User: The target is the splicing factor U2AF 26 kDa subunit from Nosema: MNKPLCTFFSKTNSCKHGDDCIKTHKLLENSPCLVLKNLYFYPQNDTKNSLSDFEIQLHSEFFFEDIFTTLSLDYGEIKNLIIAQNSCKHILGNVYVQFESKSSAESAFLGLSTRTYFYSEIKVEKGAMFNISEGVCEDFLRRSCTKGGDCSYVHPIRISKKLIDELYLSQKYFLKRKII

The starting minibinder is: MFSIFSYSFRNKRALKKMAVRKGREMENEEELEAFIRFLRKLGFSEEFLEELRREISEEIRRRQ

Expert: Every structure and binding outcome here comes from computation, not measurement.

User: How do S to A at position 6 and A to K at position 34 change binding?

Expert: They leave predicted binding about as is, so the parent stays. Binder position 6 trades a faint touch on target Y119 for contact with F118, while K34 only grazes target F54, which A34 rests against. The effects may offset each other.

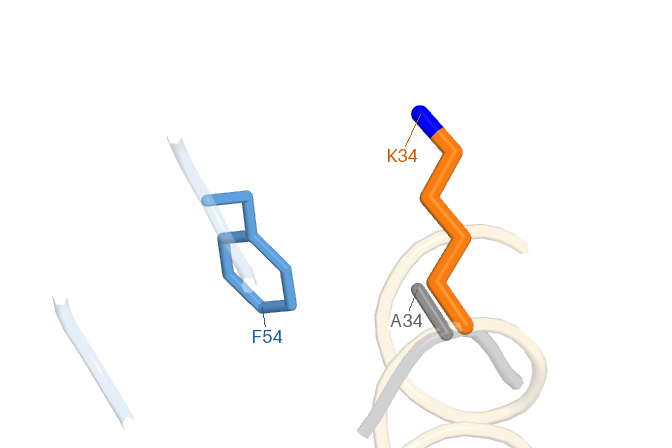
A to K at position 34 beside target F54, with the old side chain gray, the new one orange and target residues blue. The close-ups each come from a single predicted structure, whose polar contacts are dashed; the text goes by what most predictions agree on, which may be fewer bonds.

User: Is the mutant with Y to D at position 7, M to L at 18, R to K at 21 and E to F at 31 a downgrade?

Expert: Yes, a large predicted downgrade, with no reliable placement on the target. In the parent, Y7 touches target F118, M18 meets F62 and E65, R21 forms a salt bridge with E65, and E31 brushes F54. No single substitution can be blamed.

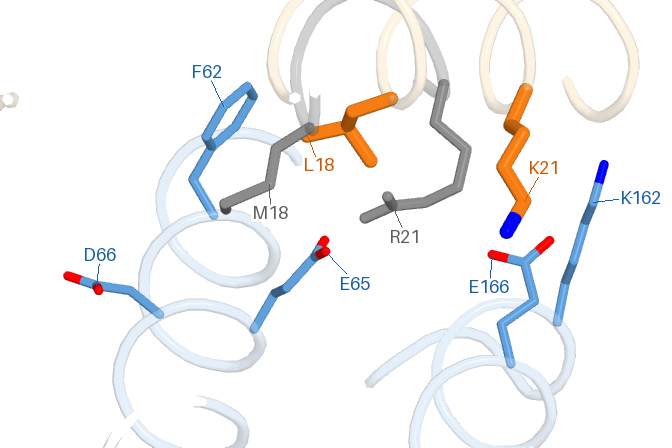
M to L at position 18 and R to K at 21, overlaid on the parent's pose near target F62, E65 and E166.

User: Does binding survive R to N at position 21 and F to W at 35 intact?

Expert: No, it is predicted to weaken sharply, and the pose is uncertain. Asparagine lacks the charge to pair with target E65, and tryptophan may be too bulky where binder F35 meets target L58 and F62.

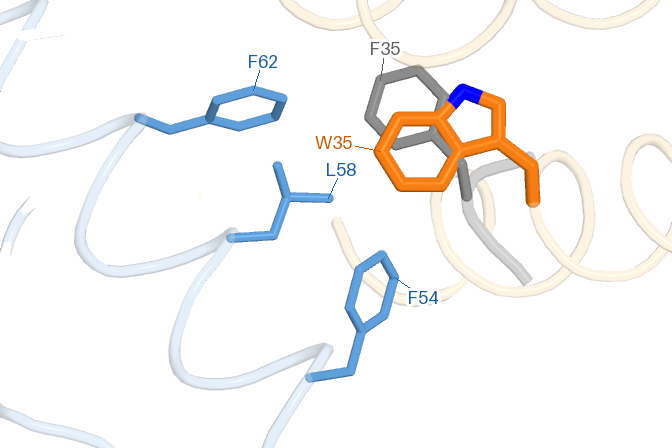
F to W at position 35 near target F54, L58 and F62.

User: Might L to I at position 49 be expected to bind more poorly?

Expert: Yes, poorer binding is expected. Neither side chain in the binder's third helix keeps contact with the target, yet binder M1, F2 and L39 lose their contacts with target L51, F118 and F62, respectively. The effect seems indirect, perhaps through the binder's own core.

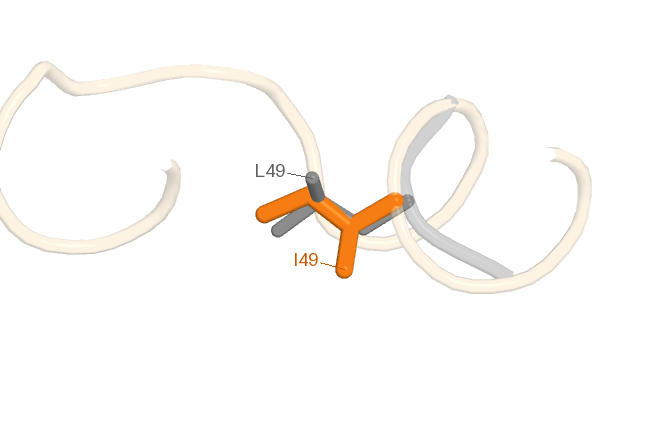
L to I at position 49, with no target residue near enough to draw.

User: Does L to M at position 42 give better affinity than the parent has?

Expert: Yes, much better predicted affinity, and this mutant becomes the parent. L42, in the binder's second helix, has no lasting target contact, whereas M42 reaches target H59, plausibly because methionine is longer and more flexible. Binder K41 also settles against target E55, although M26 leaves F54.

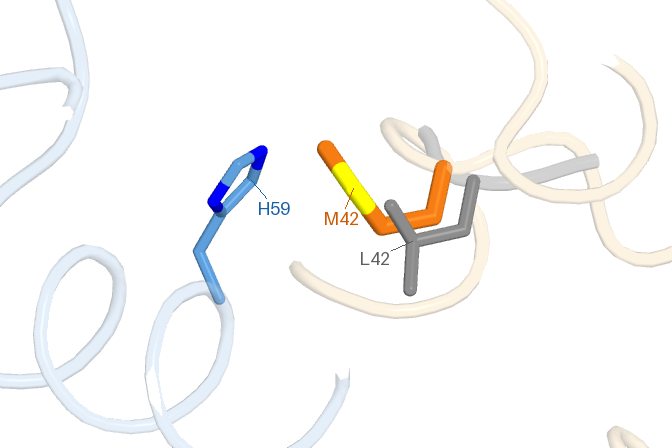
L to M at position 42 beside target H59.

User: What does R to Y at position 21 do to binding?

Expert: It severely erodes predicted binding and leaves no trustworthy pose. In this parent, R21 on the first helix forms salt bridges with target E65 and E166, which a neutral ring cannot reproduce.

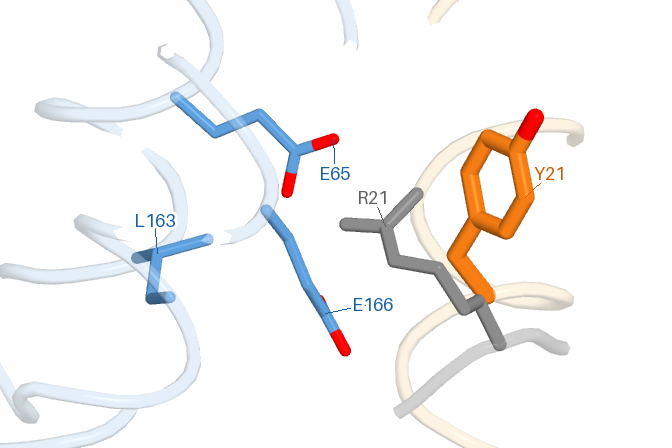
R to Y at position 21 near target E65, L163 and E166.

User: Should Y to L at position 7, S to K at 8, R to H at 21 and F to K at 38 count as a downgrade?

Expert: Yes, a steep one in the prediction, with no dependable pose. The parent's Y7 makes a backbone hydrogen bond to target Y117 and touches F118, S8 hydrogen-bonds to D66, and R21 pairs with the glutamates. Binder F38 lies against target E55, L58, H59 and F62, a largely nonpolar contact that probably suits lysine poorly. Any of these changes could contribute.

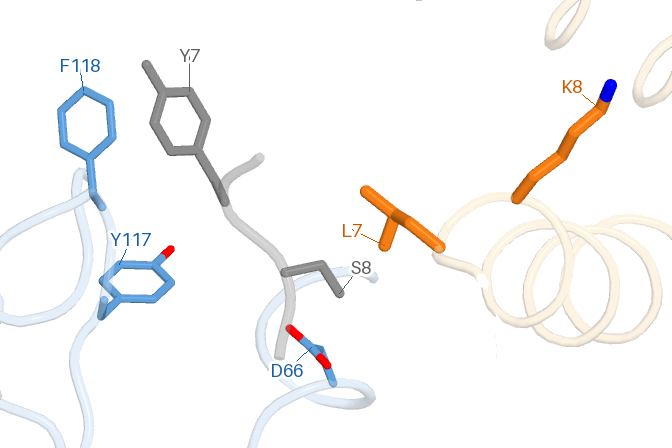
Y to L at position 7 and S to K at 8, overlaid on the parent's pose near target D66, Y117 and F118.

User: Does binding hold up after R to L at position 21?

Expert: No, predicted binding falls sharply, and the binder cannot be placed reliably. Leucine offers target E65 and E166 no charge. Like tyrosine, it fares badly on its own here, suggesting that the salt bridges anchor the binder.

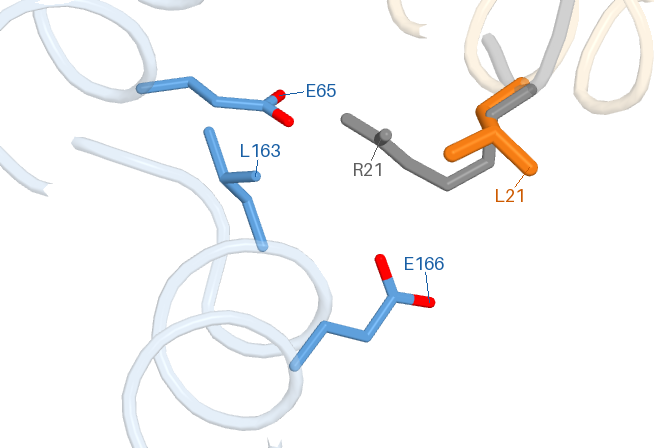
R to L at position 21 near target E65, L163 and E166.

User: Might F to Y at position 38 bind more poorly?

Expert: Yes, far poorer binding is expected. The ring still meets target E55, L58, H59 and F62, but binder M42 loses H59. The added hydroxyl may crowd the site or be costly to bury, though the contacts do not fully explain so large a drop.

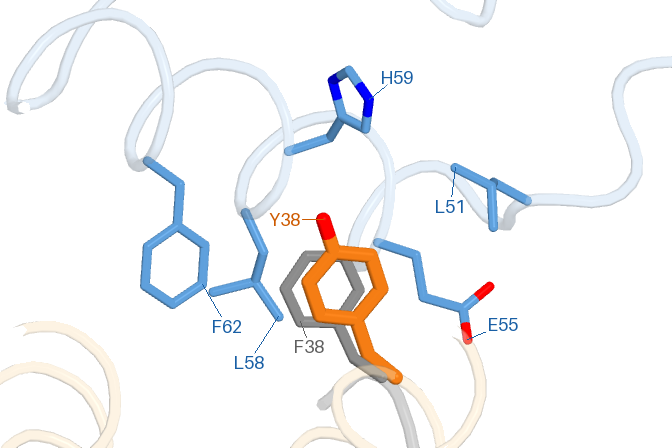
F to Y at position 38 among target L51, E55, L58, H59 and F62.

User: Do Y to W at position 7 and M to E at 18 improve affinity?

Expert: No, predicted affinity is much poorer, and no convincing pose emerges. Tryptophan may fit badly where binder Y7 meets target Y117 and F118. Glutamate also brings negative charge to where M18 meets target F62 and the acidic E65, so repulsion is plausible.

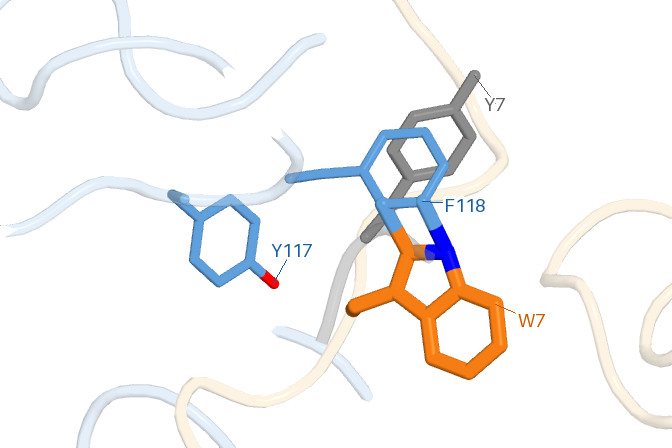
Y to W at position 7 near target Y117 and F118.

User: How does binding change with F to Y at position 2, R to M at 10, A to L at 34 and L to I at 39?

Expert: Predicted binding improves, making this the parent. Each position keeps its target partners: Y2 has F118, M10 has T69 and D66, including the backbone hydrogen bond to D66, L34 has F54, and I39 has F62. Binder K22 and F35 gain contact with F62, while Y7 loses its hydrogen bond to Y117 and K41 sits less closely against E55. A better nonpolar fit may help, but no substitution is isolated.

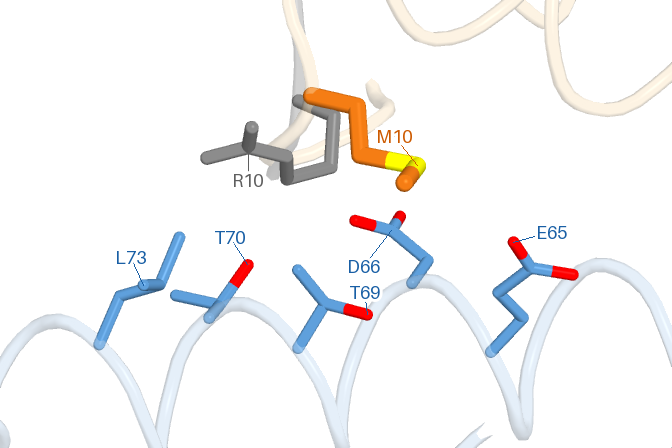
R to M at position 10 near target E65, D66, T69 and T70.

User: Is the mutant with Y to F at position 2, Y to G at 7, M to R at 10 and L to K at 34 a step down?

Expert: Yes, a large predicted step down. Binder F2 leaves target F118 and merely grazes L51 and H59, while G7 has no ring to lay against Y117 and F118. R10 keeps the backbone hydrogen bond to D66 but loses M10's other contacts with D66 and T69. K34 still meets F54, and binder A19 gains F62. The loop's looser grip is a likely cause.

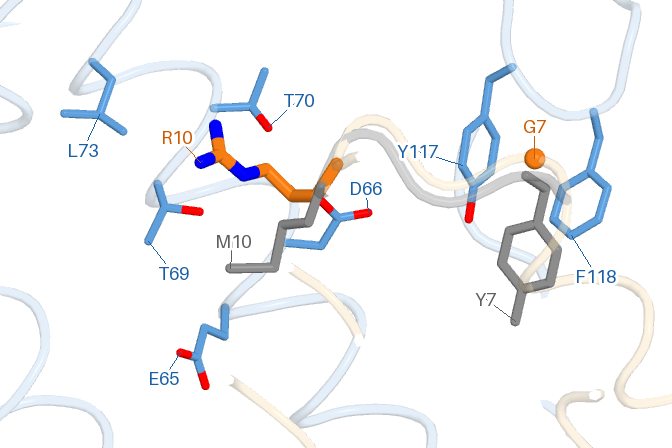
M to R at position 10 and Y to G at 7 near target D66, T69, Y117 and F118.

User: Does binding survive M to P at position 18, E to A at 31, L to M at 34 and K to E at 41?

Expert: No, it is predicted to weaken greatly, with the pose left in doubt. Proline may distort the helix where binder M18 meets target F62 and E65, and E41 reverses the charge that pairs with target E55. Binder positions 31 and 34, both near target F54, could also contribute.

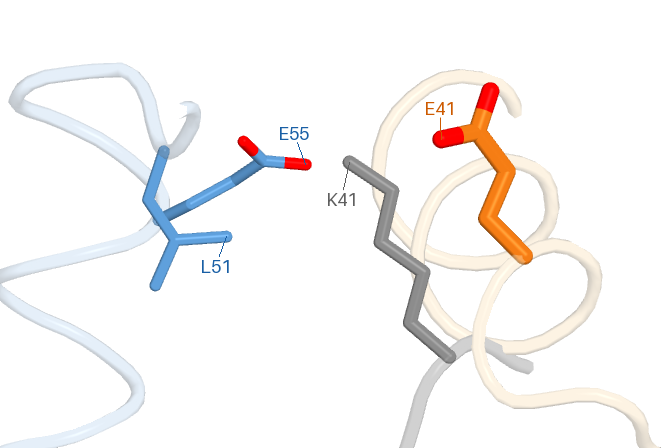
K to E at position 41, overlaid on the parent's pose near target L51 and E55.

User: Would Y to W at position 2 and E to V at 31 be expected to bind more poorly?

Expert: Yes, much weaker binding is expected. Binder W2 loses Y2's contact with target F118, while V31, like E31, only brushes F54. The binder shifts: M1 leaves target L51, and F9 loses both I67 and its backbone hydrogen bond to D66. The bigger ring may unsettle the loop, though valine's role is not excluded.

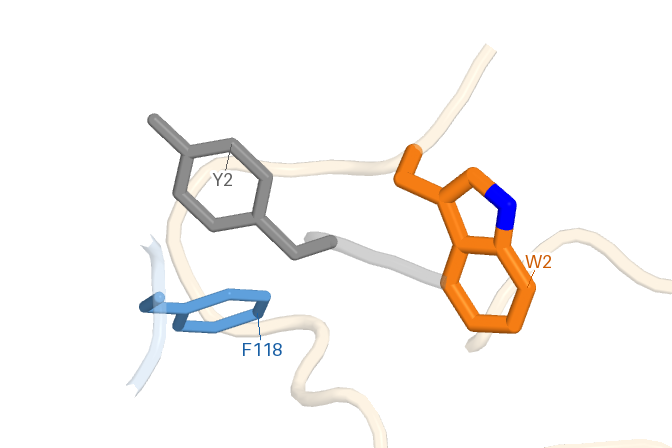
Y to W at position 2 near target F118.

User: Do M to F at position 18 and F to Y at 35 give better affinity?

Expert: Yes, better predicted affinity, and both are kept. Binder F18 retains target F62 and E65 and adds E61 and L163, suggesting that its broad ring fills the space between target helices. Y35 keeps L58 but gives up F62, which binder A19 and F44 now touch. Binder M10 loses T69, and K22 loses F62. The credit belongs to the pair.

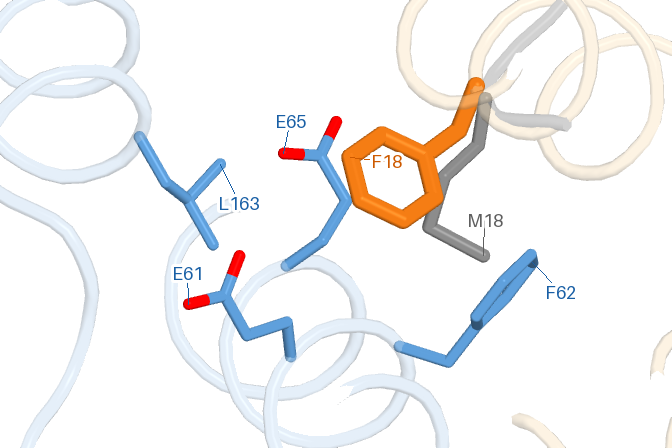
M to F at position 18 among target E61, F62, E65 and L163.

User: Which design is best overall, and what does this target want?

Expert: This latest mutant, which has a confidently modelled interface and is predicted to bind far better than the start: MYSIFSYSFMNKRALKKFAVRKGREMENEEELELYIRFIRKMGFSEEFLEELRREISEEIRRRQ

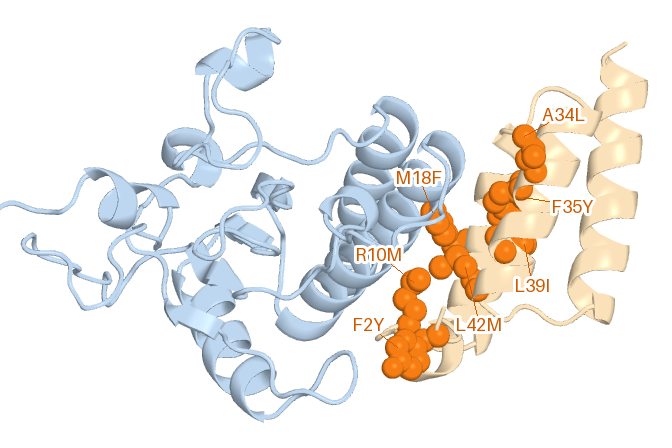
The whole final complex, with the target pale blue, the binder pale orange and side chains that differ from the start as orange spheres.

The predictions favor nonpolar cover for the target's helical face at F54, L58, H59 and F62. Binder F38 and M42 have the clearest support, with M42 ending up against F62, while F18, L34, Y35 and I39 arrive in groups. Around that face, the models favor positive charge, above all binder R21 for target E65 and E166, with K22 and K41 pairing with E61 and E55.

In the binder's opening loop, they favor keeping the rings of Y2 and Y7 against target F118, F9 against I67, T70, Y117 and I122, and the backbone hydrogen bonds from F9 and M10 to D66.

They disfavor replacing binder R21, adding a hydroxyl at 38 or putting isoleucine at 49. On evidence from combined substitutions only, they also caution against tryptophan at 2, 7 or 35, losing the ring at 7, proline at 18, and negative charge at 18 or 41.